User: What surface does the binder cover on this target, a bacterial cupin?

Reply: In the models it covers a face made mostly of beta strands, with some adjoining loop residues. Aromatic and aliphatic side chains lie there among polar and charged ones.

User: Here are the sequences.

The target: MKKITVKRLEDEELCKRGIFSWPIWEKEVSKFSWIYSEEEACYIVDGKATVTPLDGQHAISVSSGDYVVFPAGLECIWEIHEAIKKHFNFE

The starting antibody Fv: VH: EVQLVESGGGLVQPGGSLRLSCAASGFTIDDFIMHWVRQAPGKGLEWVGWIIPMNGQTNYADSVKGRFTISADTSKNTAYLQMNSLRAEDTAVYYCARLGIDDDDDDPSIIPLAYWGQGTLVTVSS VL: DIQMTQSPSSLSASVGDRVTITCRASQDIDYALAWYQQKPGKAPKLLIYSADNLQSGVPSRFSGSGSGTDFTLTISSLQPEDFATYYCQQTKSPKLTFGQGTKVEIK

Predicted complex (target, then binder):
């Protein structure tokens, strides 16, 4: 089973990947369910959230500065604690 | 309180079309994946498909792919199942259903298909 | 797709009996397994999720166990209101699949 990955990238690497030119997604404090039909990479600009996978993986916390990859086929619950702004891209 | 109410079932001829509605209350459907599940008379449960209302993405069982379309209208808090090219084997009670969430503590859990509507009967017969 | 196979297809039991229903997944689904009860003319009702977690309001005579590919629903002391059909369902994959059902008849 593919896992959610979270890491911090250096500013130089963020620029090389063109992350700040990726589309932006924003969401206020809320809770919602989601399914990733394709792998999604994202960079959290602002906010805090917990993502709980349906498949029994442990929940993860994401926050400003995190580079996160969600695997294709993942079903989860997003719980947004502080309004999220993120750049995202499909792989 | 979460409630789901299906409507739009009825008698239709083979090759015909019918649109089912799932009216939601107690939550905003934009926030939750909505499922359709059907049950032919005297048979078991069969998943039909789901929609992510927030972005419009859908997925379907192979038995209905290309014939059925799931959509949502967030302004009406309603999901829809458009059924085209209907066949006798599509005769069933159609349910809509939603996940539940157990958030009693700091480690929330997903509860699969905790909420179901009452179902609406579709009969495909000459 | 993940196929779910229930056993038995039907059974007859007396009030007070211990009833066991099994469900087998075609591949490892860890604990991602739910059990539903359905009475004639009614929508299914969730009993158990994540293999062994009892849904709120469900009597404690219902219990679930198992992981991986083999799962069990147990009714420790069958009651007249437990006459129903029971379905398992995997929640590992977004393409949901159900077992074919087990009809429990009280005799």
């Amino acid at each position: 089973m593919k896992k959610i990955t979270v890491k911090r990238l250096e500013d130089e690497e963020l620029c090389k990947r063109g992350i700040f030119s990726w589309p932006i997604w924003e969401k206020e404090v809320s809770k919602f369910s989601w399914i990733y039909s394709e792998e999604e990479a994202c960079y959290i600009v602002d906010g805090k959230a917990t993502v709980t996978p349906l498949d029994g993986q442990h929940a993860i916390s994401v926050s400003s500065g995190d580079y996160v990859v969600f695997p294709a086929g993942l079903e989860c619950i997003w719980e947004i604690h502080e309004a999220i702004k993120k750049h995202f891209n499909f792989e | 309180e979460v409630q789901l109410v299906e409507s739009g079932g009825g008698l239709v001829q083979p090759g015909g079309s019918l649109r089912l509605s799932c009216a939601a209350s107690g939550f905003t459907i934009d926030d939750f994946i909505m499922h359709w599940v059907r049950q032919a008379p005297g048979k078991g449960l069969e998943w039909v498909g789901w929609i992510i209302p927030m972005n419009g993405q859908t997925n379907y069982a192979d038995s209905v792919k290309g014939r059925f379309t799931i959509s949502a209208d967030t302004s009406k808090n309603t999901a829809y199942l458009q059924m085209n090219s209907l066949r006798a084997e599509d005769t069933a009670v159609y349910y809509c259903a939603r996940l539940g969430i157990d958030d009693d503590d700091d480690d929330p859990s997903i509860i699969p298909l905790a909420y179901w509507g009452q179902g609406t009967l579709v009969t495909v017969s000459s | 797709d993940i196929q779910m196979t229930q056993s038995p297809s039907s059974l007859s039991a007396s009030v007070g009996d211990r009833v066991t229903i099994t469900c087998r997944a075609s591949q490892d689904i860890d604990y991602a397994l739910a059990w539903y009860q359905q009475k004639p003319g009614k929508a299914p009702k969730l009993l158990i999720y994540s293999a062994d977690n009892l849904q709120s309001g469900v009597p404690s005579r219902f219990s679930g166990s198992g992981s991986g590919t083999d799962f069990t629903l147990t009714i420790s002391s069958l009651q007249p209101e437990d006459f129903a059909t029971y379905y398992c369902q995997q929640t590992k994959s977004p393409k949901l699949t159900f077992g074919q059902g087990t009809k429990v008849e009280i005799k």

How is each swap judged?

Reply: Each round is compared with the best design so far, with positions numbered sequentially along each chain. All structures and outcomes are computed, so the verdicts come from a model and not from an assay.

User: What does D to E at position 103 of VH, in CDR-H3, do?

Reply: The predicted effect is neutral, and the swap is not kept. The model cannot place the antibody reliably with either acid, so there are no trustworthy contacts to compare.

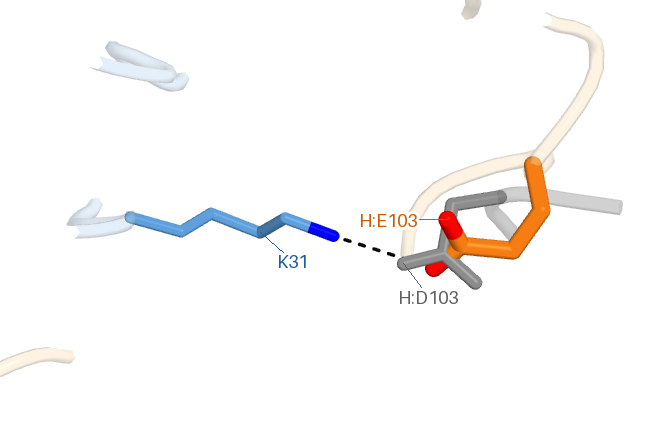
VH D to E at position 103 near target K31, with the old side chain gray, the new one orange and target residues blue. Dashes in these pictures mark polar contacts in a single prediction; a bond that most other predictions lack is treated as absent in the text.

User: What about I to Q at position 52 of VH, in CDR-H2?

Reply: Predicted affinity rises, and this becomes the best design so far. Where the placement was uncertain, VH Q52 now rests against target W34 and hydrogen-bonds to the backbone of target I35. Isoleucine's side chain cannot make that bond, so the amide may help fix the antibody against the strand.

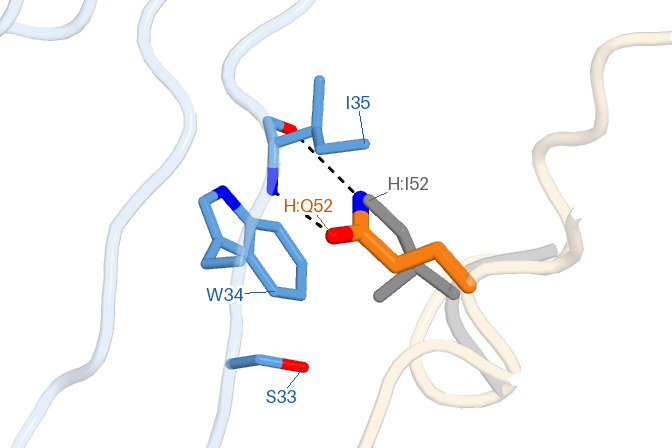
VH I to Q at position 52, with target S33, W34 and I35.

User: And I to A at position 110 of VH, in CDR-H3?

Reply: The predicted effect is positive, so the alanine is carried forward. It touches target T52, L54 and I77, just as isoleucine does. Nearby, VH L99 gains contact with target E75, while VH I101 leaves target E79. A smaller side chain may let the loop settle more comfortably on this patch.

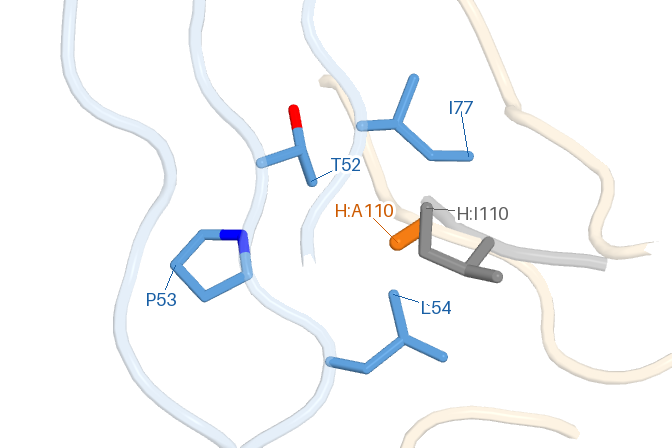
VH I to A at position 110, with target T52, P53, L54 and I77.

User: In the same loop, how does P to L at position 108 of VH fare?

Reply: Predicted affinity stays about level, and proline remains. It only grazes target T50, T52 and A59, whereas leucine lies against target E79. VH L99 shifts from target E75 to S33, VH A110 loses target T52, and VH D103 moves away from the like charge of target E79. These gains and losses may cancel.

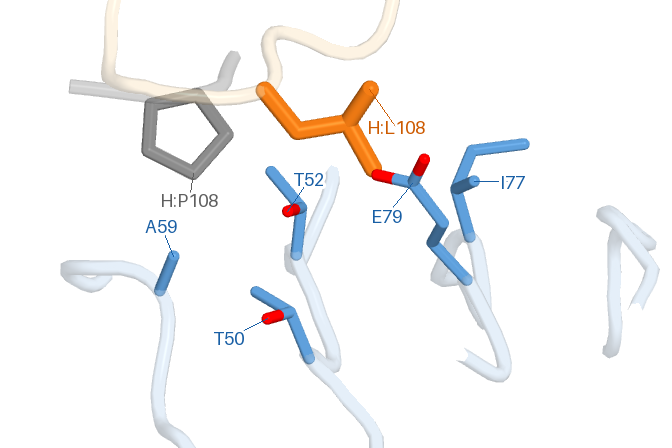
VH P to L at position 108, with target T50, T52, A59, I77 and E79.

User: What happens with L to F at position 99 of VH, near the start of CDR-H3?

Reply: This swap is expected to reduce affinity and is dropped. Leucine nestles against target L54, E75 and I77, but phenylalanine only brushes E75. VH A110 also loses target T52 and I77, although VH M54 picks up target W25. The rigid ring probably fits this space less well than a branched aliphatic chain.

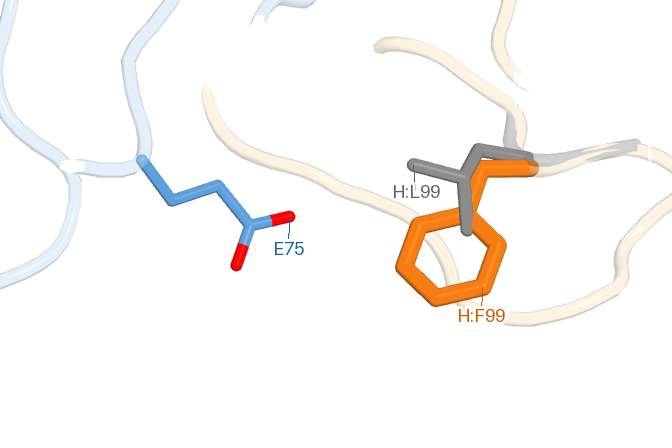
VH L to F at position 99 with target E75, the old binder laid onto the new pose.

User: How about S to Y at position 109 of VH, also in CDR-H3?

Reply: The predicted effect is negligible, so serine stays. Both residues merely skim target T52, which suggests that the added ring finds little to rest on.

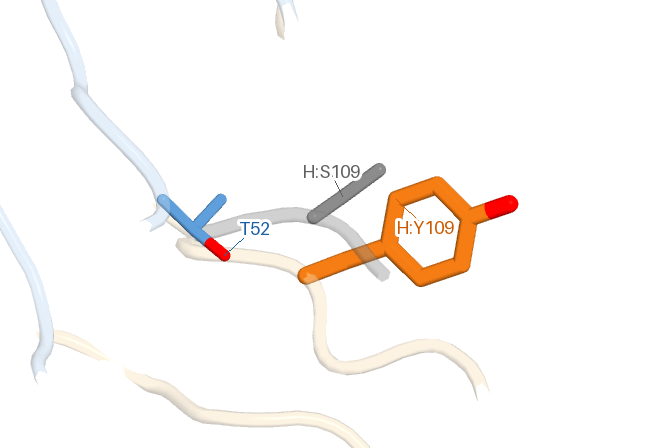
VH S to Y at position 109, with target T52.

User: Over in CDR-H1, what does F to L at position 32 of VH do?

Reply: Predicted affinity falls, and phenylalanine is retained. Its ring lightly touches target K31, F32 and S33, while leucine keeps only a faint contact with S33. VH L99 loses target E75, and VH D105 comes close to target E79, acid against acid. The ring may help position the neighbouring loops despite its light touch.

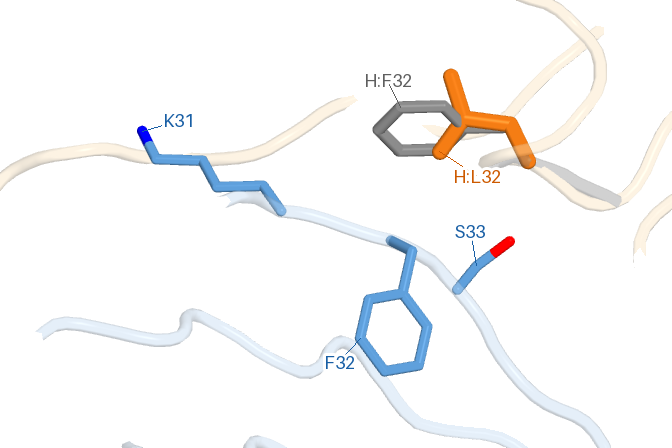
VH F to L at position 32, with target K31, F32 and S33.

User: And M to F at position 54 of VH, in CDR-H2?

Reply: Predicted affinity is essentially unchanged, and the swap is set aside. Methionine lies against target F32 and W34. Phenylalanine keeps only W34, which VH N55 no longer touches. Either hydrophobic side chain seems adequate beside the tryptophan.

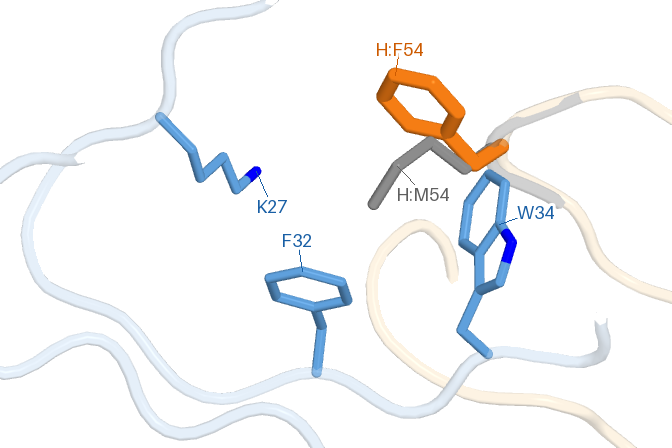
VH M to F at position 54, with target K27, F32 and W34.

User: What about W to M at position 50 of VH, in that same loop?

Reply: The predicted effect is strongly negative, so tryptophan stays. It presses on target I35, which methionine hardly reaches. VH A110 loses target T52 and I77, and VL P94 loses target E75, despite new contacts from VH I33 to target E75 and VH P112 to target L54. The broad ring probably both covers I35 and braces the surrounding loops.

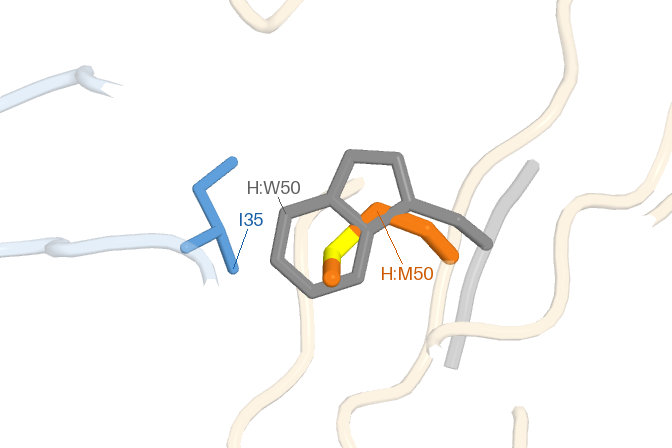
VH W to M at position 50, with target I35.

User: What comes of L to S at position 99 of VH?

Reply: Predicted affinity decreases sharply, and leucine is kept. Serine gives up target L54, E75 and I77 for a glancing contact with S33. The backbone hydrogen bond from VH I33 to target S33 disappears, as do the contacts of VH A110 with target T52 and VL P94 with target I35. With the phenylalanine result, this suggests the site needs both nonpolar bulk and a suitable shape.

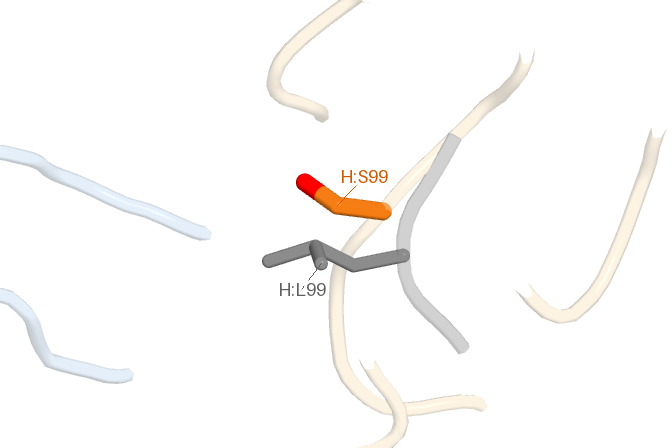
VH L to S at position 99, the old binder laid onto the new pose, with no target residue close enough to draw.

User: And A to M at position 110 of VH?

Reply: Predicted affinity decreases, so alanine remains. Methionine keeps target L54 and I77 and trades T52 for C76, but VH L99 loses target L54 and E75. Since isoleucine also ranks below alanine, bulk here may crowd that leucine out of its preferred position.

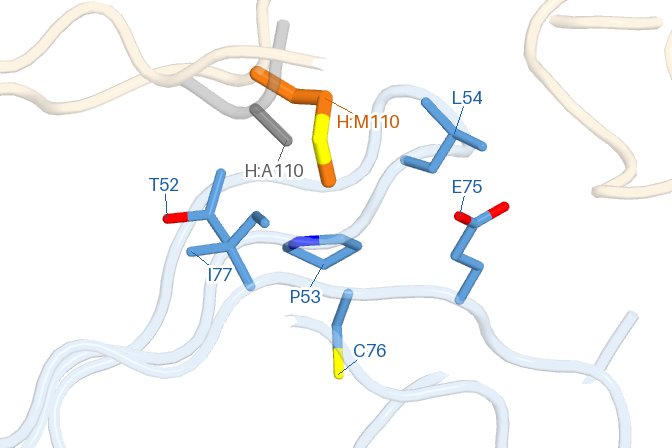
VH A to M at position 110, with target T52, P53, L54, E75, C76 and I77.

User: What does S to G at position 109 of VH do?

Reply: No real change in affinity is predicted, and glycine is not adopted. Like serine, it sits at the fringe of target T52, so the hydroxyl appears to contribute little.

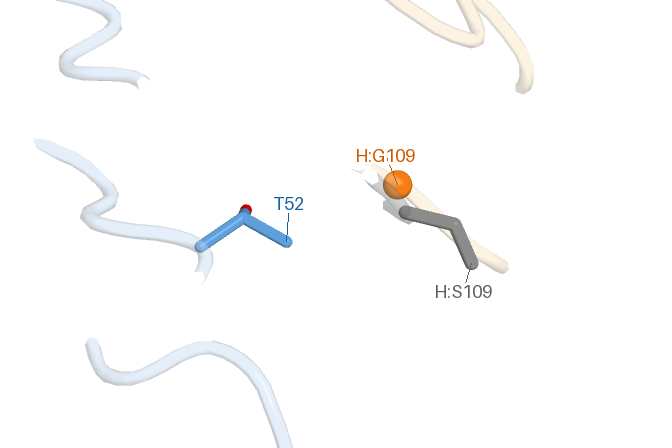
VH S to G at position 109, with target T52.

User: What if VH takes both D to S at position 104 and S to F at position 109, in CDR-H3?

Reply: The pair is expected to enhance affinity and joins the best design so far. Neither residue at VH position 104 holds a lasting target contact, and VH F109 only skims target T52, as serine does. Elsewhere, VH H35 gains a hydrogen bond to target E75, VH I101 and D103 meet target E79, and VH A110 leaves target I77. The acidic loop may rearrange with less charge or a new ring, but neither swap is tested alone.

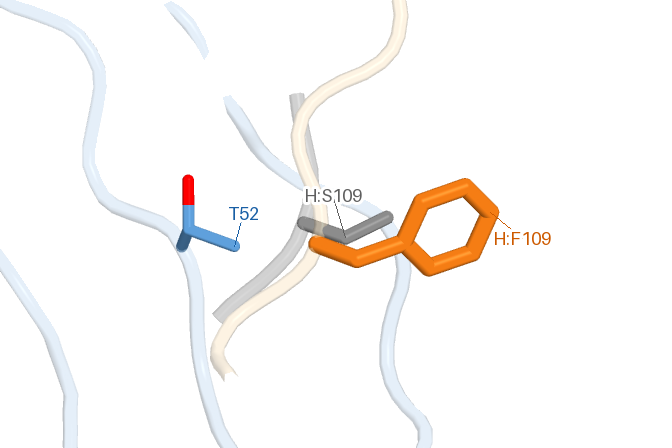
VH S to F at position 109, part of the paired swap, with target T52.

User: How about Q to E at position 57 of VH, in CDR-H2, together with P to L at position 108 of VH?

Reply: Together their predicted effect is negative, and neither is kept. Glutamate preserves glutamine's hydrogen bond to target S37, while leucine trades proline's contact with target A59 for T50 and T52. VH A110 regains target I77, but VH F32 loses target K31, and VH I101 and D103 lose target E79. Those losses may matter, though the cost cannot be assigned to either swap.

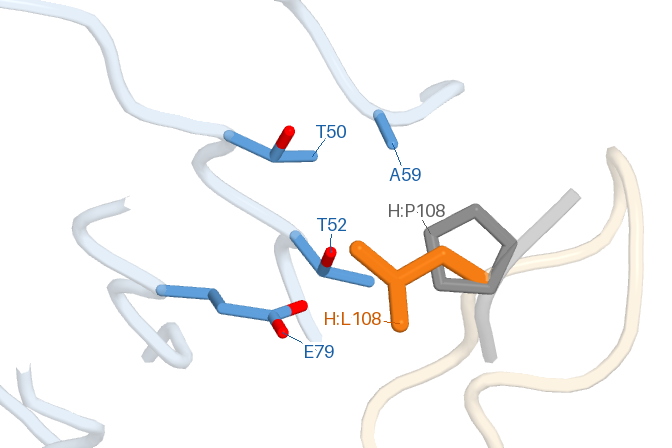
VH P to L at position 108, part of the paired swap, with target T50, T52, A59 and E79.

User: Turning to VL, what does A to N at position 32, in CDR-L1, do?

Reply: Predicted affinity falls steeply, so alanine stays. It sits against target D55, whereas asparagine only brushes target L54. VH L99 loses target L54 and picks up S33, VH F32 loses target K31, and the hydrogen bond from VH H35 to target E75 breaks. A larger, polar side chain probably cannot fit so close to this target loop and displaces the antibody.

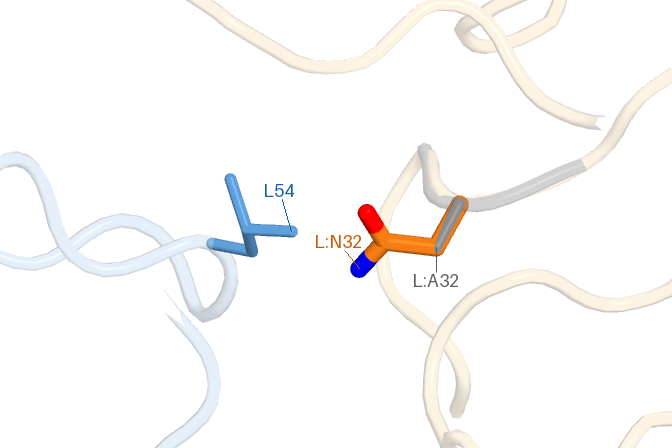
VL A to N at position 32 with target L54, the old binder laid onto the new pose.

User: And P to L at position 108 of VH with K to R at position 92 of VL, in CDR-L3?

Reply: This combination is expected to reduce affinity greatly and is discarded. Leucine exchanges target A59 for T52 and E79. Arginine keeps lysine's contact with target D55 and adds target M1. Meanwhile VH H35 loses its bond to target E75, VH F32 loses target K31, and VH I101 loses target E79. The leucine is neutral alone, but in an earlier design, so the arginine cannot be singled out.

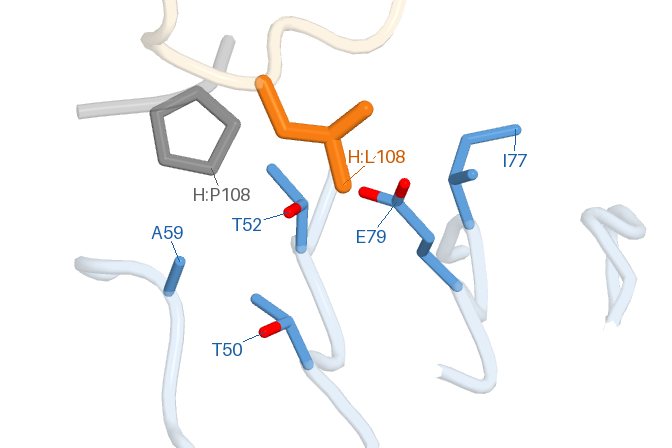
VH P to L at position 108, part of the paired swap, with target T50, T52, A59, I77 and E79.

User: Which design is best overall?

Reply: It carries I to Q at position 52, D to S at position 104, S to F at position 109 and I to A at position 110, all in VH. Its predicted affinity is far above that of the start, though confidence in the modelled interface is only moderate.

Its sequence: VH: EVQLVESGGGLVQPGGSLRLSCAASGFTIDDFIMHWVRQAPGKGLEWVGWIQPMNGQTNYADSVKGRFTISADTSKNTAYLQMNSLRAEDTAVYYCARLGIDDSDDDPFAIPLAYWGQGTLVTVSS VL: DIQMTQSPSSLSASVGDRVTITCRASQDIDYALAWYQQKPGKAPKLLIYSADNLQSGVPSRFSGSGSGTDFTLTISSLQPEDFATYYCQQTKSPKLTFGQGTKVEIK

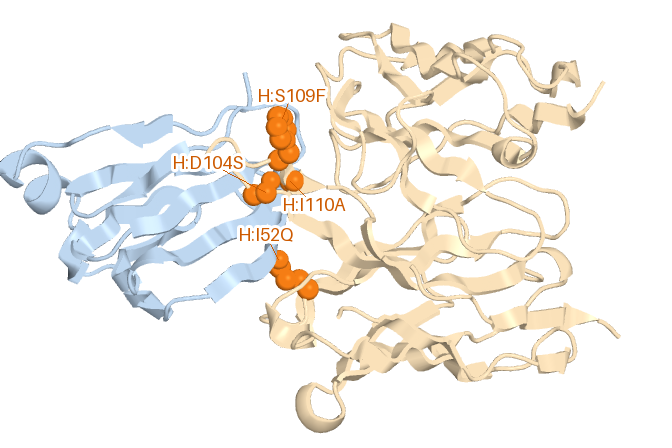
The whole final complex, with the target pale blue, the binder pale orange and side chains that differ from the start as orange spheres.

User: So what does this target want from a binder?

Reply: Along target S33, W34 and I35, the predictions favor nonpolar cover combined with hydrogen bonds. VH W50 supplies a broad ring, VH Q52 an amide that reaches the backbone, and VH position 54 a hydrophobic side chain. VH F32 does better than leucine beside this strand. The model also shows salt bridges from VH D31 to target K27 and VH D103 to target K31, though their value is not isolated.

Around target L54, E75 and I77, they favor leucine at VH position 99 with a small alanine at VH position 110, and the best design has VH H35 bonding to E75. Against target D55, they favor a compact residue at VL position 32.

They argue against shrinking VH W50, putting a ring or a small polar residue at VH position 99, and enlarging VH A110 or VL A32.